Biochemist: What are we starting from, and how does it sit?

The target, an NTF2 fold immunity protein from Pseudomonas: MKTETSKQVLIDFLTRMHHWEDAFYHKQEELDENGEDDSETVKEYKKQLEAIFEEFTINDSKNSERIIDMGCTFPTTYNPNDKIIPVEINDNEAVYLVEQSTGFKSTFRFTLTKSKETWFILKKERLTHNTTWARSTI

The starting design, an 82-residue minibinder: MSSQQRILIKLQIKNFLKKIKKIKDPAVKEGIIPELIDALVSIAVEYPSLKDELLDYVKKNDKEIYEQFKKSLEIAEKERSQ

Computed backbone of the complex, before any changes:
Amino acid sequence: MKTETSKQVLIDFLTRMHHWEDAFYHKQEELDENGEDDSETVKEYKKQLEAIFEEFTINDSKNSERIIDMGCTFPTTYNPNDKIIPVEINDNEAVYLVEQSTGFKSTFRFTLTKSKETWFILKKERLTHNTTWARSTI
Amino acid sequence: MSSQQRILIKLQIKNFLKKIKKIKDPAVKEGIIPELIDALVSIAVEYPSLKDELLDYVKKNDKEIYEQFKKSLEIAEKERSQ
């Protein structure tokens, strides 16, 4: 829908990714515990992840590392309780901080861009221990 | 820091290290390792009382990552003391 705000797009992405991460992690742990092969599960979850990235992110080789790697952790990288702080919002670009609510409690910076009236994630960065921004795998 | 948060940090370290070990693509691995190291250094600097616990935990799980964490932490501590 052309009417979704950049903030709502980011919230939807974080929510979809949280559920994907949680499900994939627990399925992999179940298979590991049972000594079972995970190739079918990886194939299934890769298709799901590709669909999420197609819907929410700009098609850029820098944004595809998560699909190549497909790892996830627990606690998950993205969570429903993550704090979203707007930094700058204009007609074609929106920048938000996302503060992890659990785990390492890292701070991320998401840049979204508008393409054909739809907001997409352009890039993700992480706040380093030196208070600088570095590229982060989405 | 609560004992719950300590447990979650260690769990995330363990799972992050498992993720790194499974990475086959060197370029992806090169991008991921610094993310872990930087997060660990940030925690250790903010909570100095956890420093030895984190170093010991990483050492038990991955000696190569431990050496990188230790080196980066030493640099970060030196820079902040100036």

Structural biologist: All structures and binding effects here are computed predictions, not measurements. The binder's first two helices surround F104 on a target loop, touching it with I9, Q12, I13, F16, L36, A39 and I43. Helix 1 also follows the target's G71 to P75 loop, while helix 2 reaches target R126, T128 and H129. This design is our first reference, the best so far, which each trial modifies and is compared with.

Biochemist: What is the expected affinity change for the Q12->A variant?

Structural biologist: A large decrease, so the reference stays. In helix 1, Q12 rests against target P75 and F104 and hydrogen-bonds to the F104 backbone. Alanine touches target G103 and F104 but cannot make that bond, and binder Q5 and I9 lose their contacts too. The amide probably anchors this end of the helix.

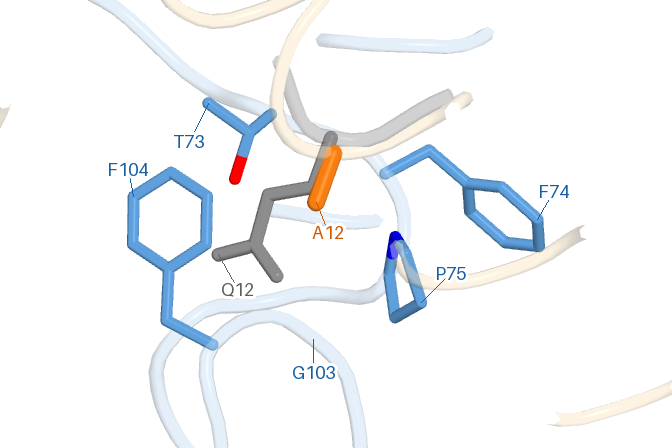
Q12->A beside target T73, F74, P75, G103 and F104, with the old side chain gray, the new one orange and target residues blue. Only one of the repeated predictions is pictured each time, with dashes for its possible hydrogen bonds; the text follows the consensus of the predictions, so the two can differ.

Biochemist: If we make Q5->D/V28->I, do we lose predicted affinity?

Structural biologist: No, we gain it, and this becomes the reference. In helix 1, D5 trades a hydrogen bond to the target's G103 backbone for a salt bridge with target K105. In helix 2, the larger I28 keeps target E65 and also reaches I68 and D69. Binder Q12 adds hydrogen bonds as well. Charge pairing and fuller packing could both help, but neither change is tested alone.

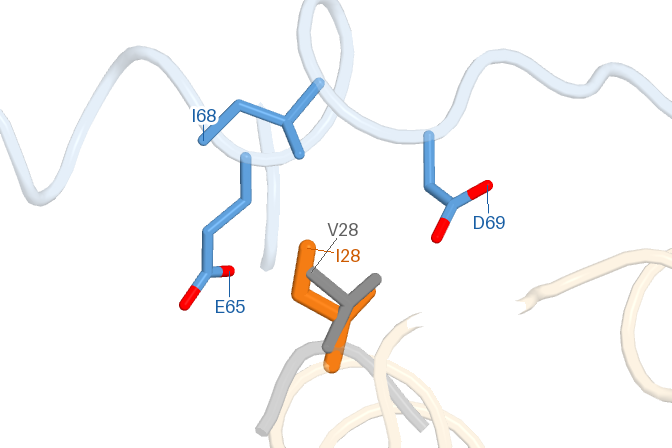
V28->I with target E65, I68 and D69.

Biochemist: Say whether K24->N raises predicted binding.

Structural biologist: It doesn't; binding is flat, and we keep K24. This loop residue hydrogen-bonds to target D69 through its backbone, which asparagine does equally well.

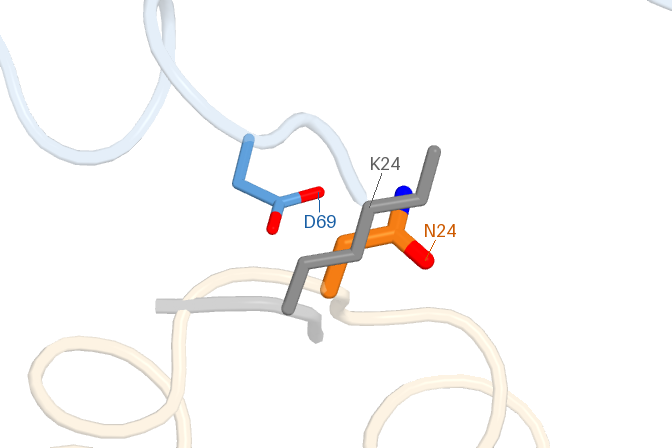
K24->N near target D69.

Biochemist: What affinity change is expected for P34->R/E35->R?

Structural biologist: A large drop, so neither is kept. In helix 2, P34 only grazes target R126, and R34 finds no stable partner. E35 lies against target R126 and hydrogen-bonds to S136 and the T137 backbone; R35 loses those bonds. The binder's loop also lets go of target D69. Added positive charge near R126 is a plausible cause, though we cannot separate the two changes.

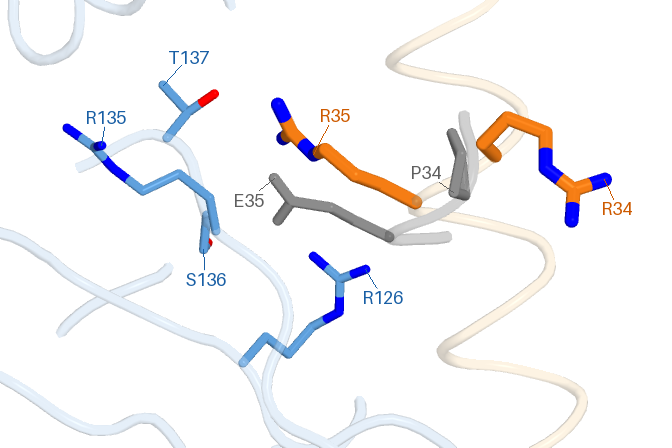
P34->R/E35->R with target R126, R135, S136 and T137.

Biochemist: Does N15->W cost us predicted affinity?

Structural biologist: No, it holds, and the reference is unchanged. N15, in helix 1, hydrogen-bonds to target Y25 and the F74 backbone. Tryptophan gives up both bonds but lies against target Y25, E29, T73 and F74, so broader packing may compensate.

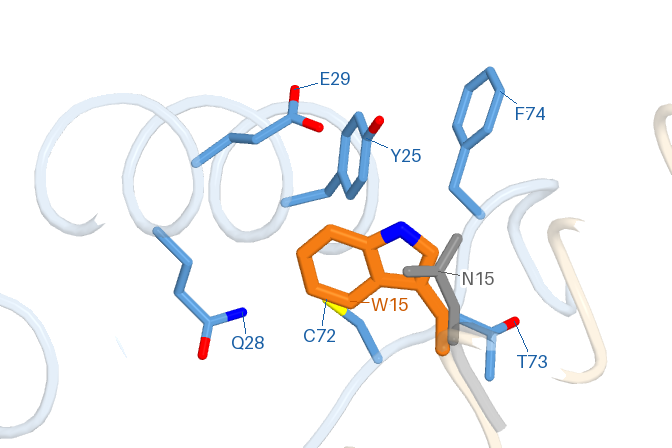
N15->W among target Y25, Q28, E29, C72, T73 and F74.

Biochemist: Say whether D38->E raises modelled binding.

Structural biologist: It doesn't; binding stays level, so we retain aspartate. Binder D38, in helix 2, forms a salt bridge with target R126 and a hydrogen bond to H129. The longer glutamate loses the bridge but adds a bond to the H129 backbone, apparently an even trade.

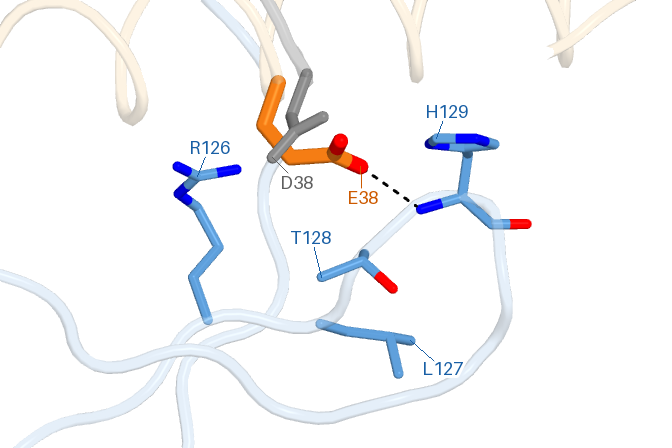
D38->E with target R126, L127, T128 and H129.

Biochemist: What is the expected affinity change for K19->W?

Structural biologist: An increase, and W19 joins D5 and I28 in the reference. The helix 1 lysine touches target G71 but puts a positive charge near target R66. Tryptophan is neutral and spreads over R66, G71 and C72. Relieving the repulsion, perhaps helped by the ring's packing, seems to outweigh a few polar contacts lost elsewhere.

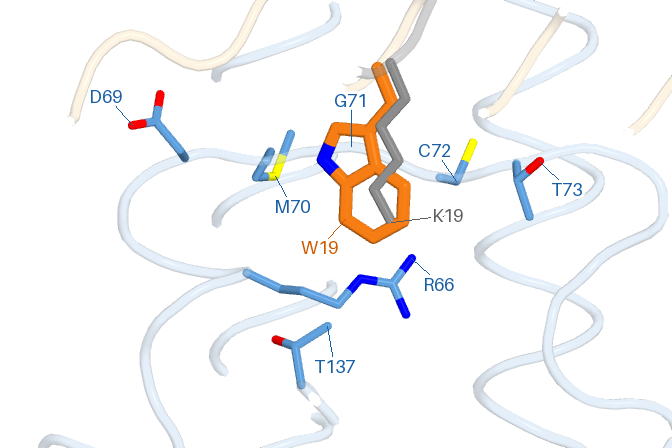
K19->W beside target R66, the D69 to T73 stretch and T137.

Biochemist: If we make N15->S, does predicted affinity fall?

Structural biologist: No, it is maintained, and N15 stays. Serine's hydroxyl can also donate a hydrogen bond, and it preserves both the bond to the target's F74 backbone and the packing with Y25 and T73.

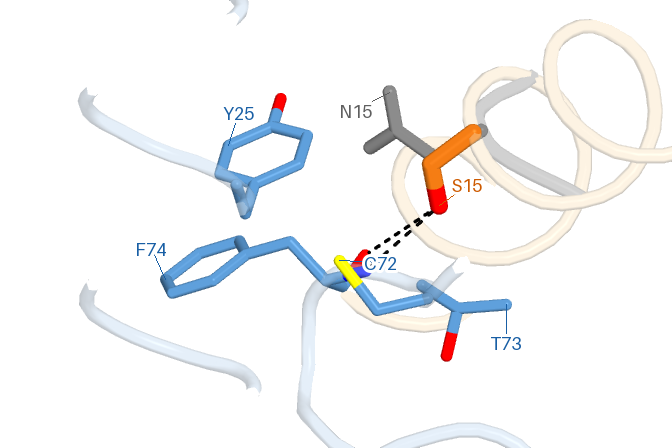
N15->S with target Y25, C72, T73 and F74.

Biochemist: Say whether I13->A improves predicted binding.

Structural biologist: It doesn't; there is little difference, and we keep isoleucine. Even alanine touches target F104 from this helix 1 position. With so many binder residues around that ring, the extra bulk may be dispensable.

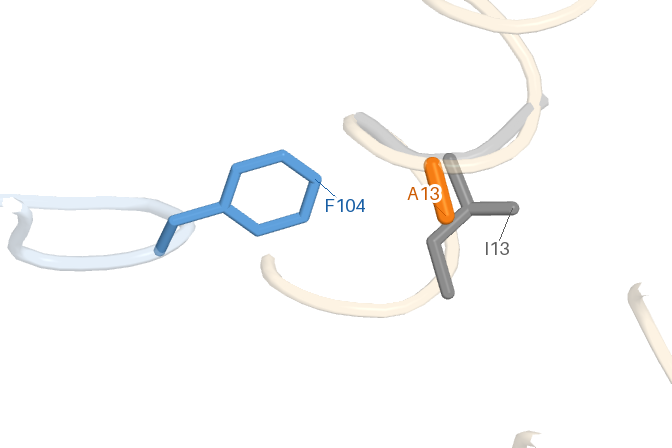
I13->A next to target F104.

Biochemist: What should we expect for affinity with I7->F/V41->I?

Structural biologist: No change to speak of, so neither carries forward. Position 7 in helix 1 has no lasting target contact with either side chain. In helix 2, I41 leans on target H129 as valine does, and its extra carbon finds no new partner.

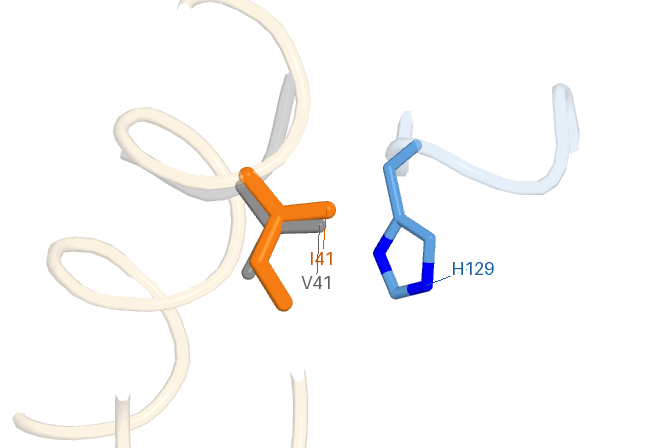
V41->I next to target H129.

Biochemist: With D5->E/N15->Q, do we lose predicted affinity?

Structural biologist: No, it is about the same, and the reference stands. E5 preserves the salt bridge to target K105, so either acid can reach. Q15 loses the hydrogen bond to the target's F74 backbone but sits against Y25, T73 and F74. As with tryptophan, that bond looks replaceable.

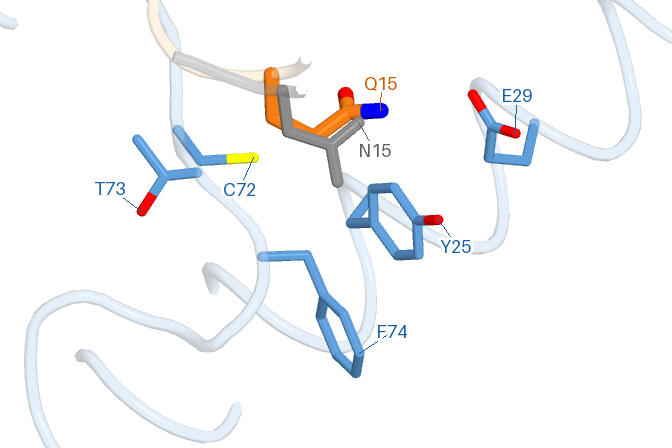
N15->Q with target Y25, E29, C72, T73 and F74.

Biochemist: Say whether A76->N raises computed binding.

Structural biologist: It doesn't; binding is flat, and alanine stays. From helix 4, A76 just brushes target H129. Asparagine makes fuller contact, but binder S42 loses its own with that histidine, possibly cancelling any benefit.

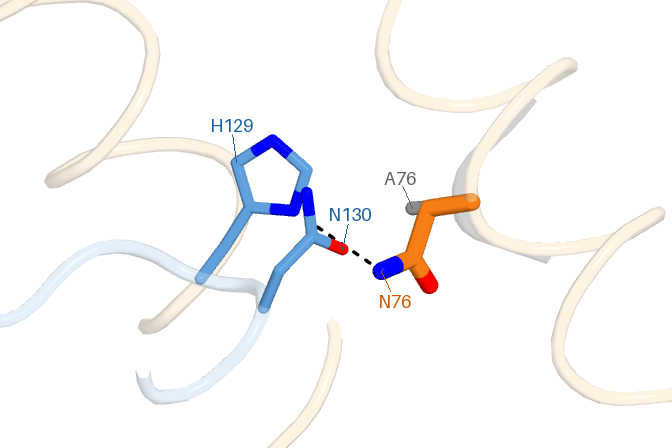
A76->N near target H129 and N130.

Biochemist: What is the expected affinity change for Q12->N?

Structural biologist: Hardly any, so glutamine remains. In this reference, Q12 has hydrogen bonds with target T73, F74, P75 and F104. The shorter asparagine loses those to F74 and P75 but still bonds to T73 and the F104 backbone. Given the result with alanine, an amide that reaches that backbone seems to be what counts.

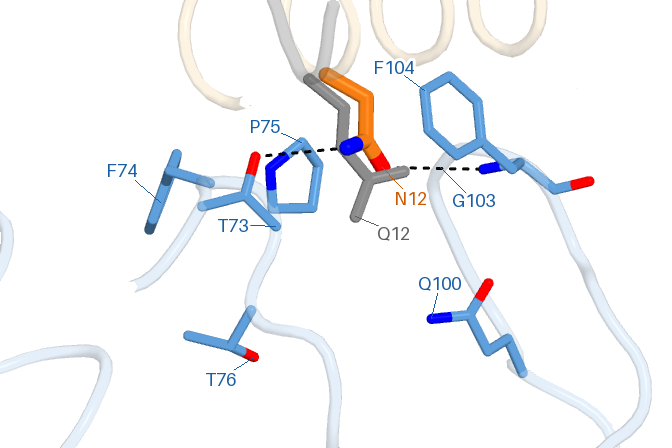
Q12->N among target T73 to T76, Q100, G103 and F104.

Biochemist: If we make I23->V/S42->I, does modelled affinity suffer?

Structural biologist: No, it holds steady, and neither is adopted. In the binder's loop, the smaller valine still meets target D69. In helix 2, serine touches target H129, and isoleucine extends that contact to T128, with no net benefit for the pair.

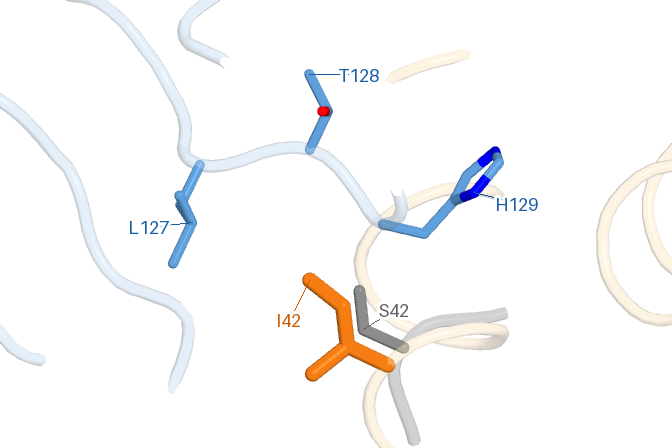
S42->I with target L127, T128 and H129.

Biochemist: Say whether I13->L strengthens predicted binding.

Structural biologist: It doesn't; binding is much the same, as is the reference. Leucine rests on target F104 just as isoleucine and alanine do, suggesting that the exact shape of this nonpolar side chain matters little.

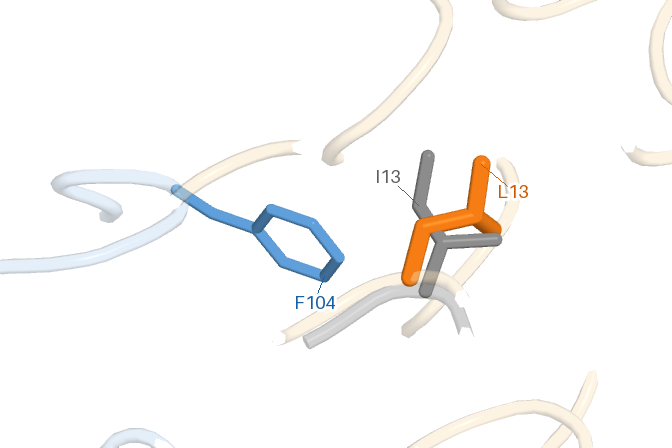
I13->L beside target F104.

Biochemist: How is affinity expected to change with D38->S?

Structural biologist: Very little, and we stay with aspartate. Serine replaces the salt bridge to target R126 with hydrogen bonds and loses touch with T128 and H129. So binder position 38 seems not to need a charge, at least when it offers another polar group.

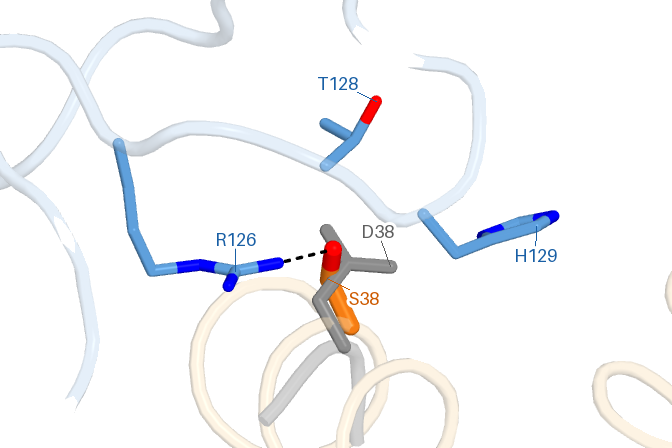
D38->S with target R126, T128 and H129.

Biochemist: Do we give up predicted affinity with I9->V/S42->I?

Structural biologist: No, it is preserved, and the reference stays. V9 in helix 1 still reaches target F104 despite being a carbon smaller. I42 again covers target T128 and H129, and again the pair gains nothing from that wider contact.

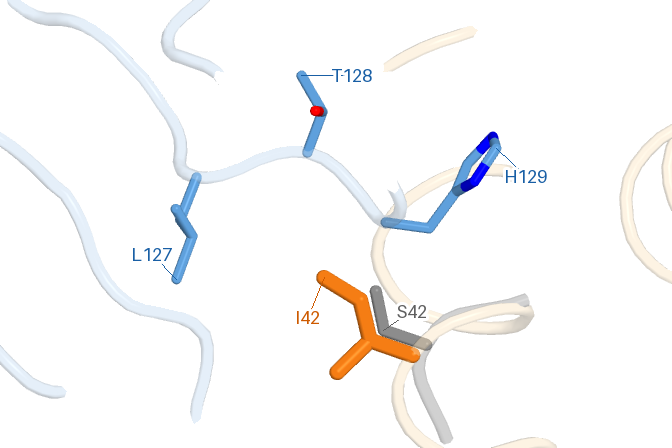
S42->I alongside target L127, T128 and H129.

Biochemist: Say whether I23->M raises predicted binding.

Structural biologist: It doesn't; binding is level, so we keep I23. Flexible methionine meets target D69 as the branched side chains do, and its length brings no new partner.

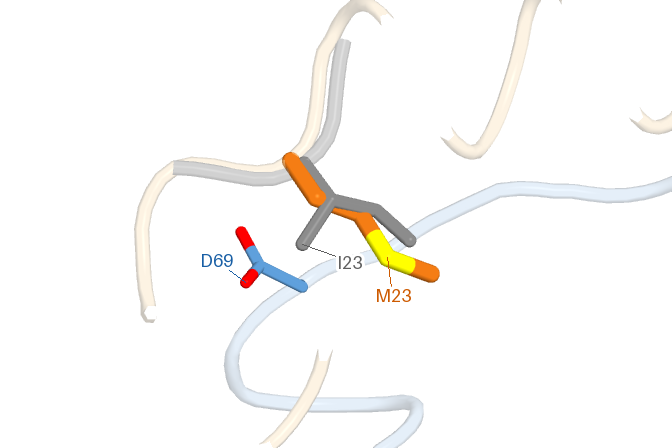
I23->M near target D69.

Biochemist: What is the expected affinity change for L8->M/W19->Y?

Structural biologist: None to speak of, so neither is kept. In helix 1, M8 lies on target P75 like leucine. Y19 retains target G71 but loses R66 and C72. That hints that tryptophan's advantage over lysine owes more to removing the charge than to its wider reach, though tyrosine is not tested alone.

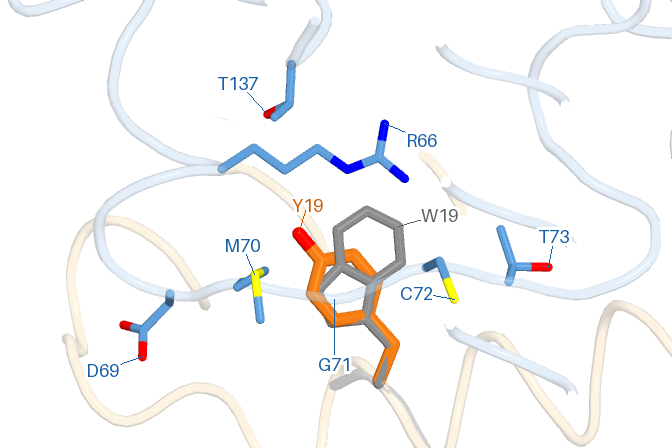
W19->Y beside target R66, the D69 to T73 stretch and T137.

Biochemist: Which design comes out best overall?

Structural biologist: The one carrying Q5->D/K19->W/V28->I. It is predicted to bind far better than the start, with a confidently modelled interface.

Its sequence: MSSQDRILIKLQIKNFLKWIKKIKDPAIKEGIIPELIDALVSIAVEYPSLKDELLDYVKKNDKEIYEQFKKSLEIAEKERSQ

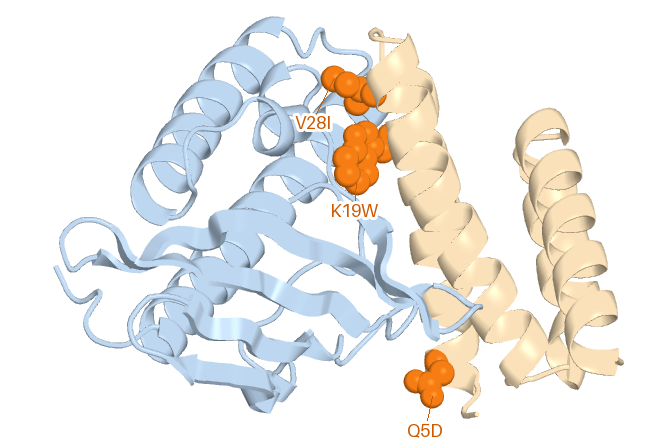
The whole final complex, with the target pale blue, the binder pale orange and side chains that differ from the start as orange spheres.

Biochemist: So what does this target want from a binder?

Structural biologist: The predictions favor an amide at binder position 12, bonding to the target's F104 backbone, and nonpolar side chains around that ring from positions 9, 13, 16, 36, 39, 40 and 43. They favor a neutral aromatic at 19, near target R66. An acid at 5 facing target K105 and isoleucine at 28 against target I68 are supported as a pair. The best design also keeps binder E35 bonded to target S136 and T137, and K18 paired with target E29 and D32, although neither is tested alone.

Binder positions 13, 15, 23, 24 and 38 tolerate the substitutions tried, and extra bulk near target H129 brings no predicted gain. The things to avoid are alanine at 12, lysine at 19, and arginines together at 34 and 35, near target R126.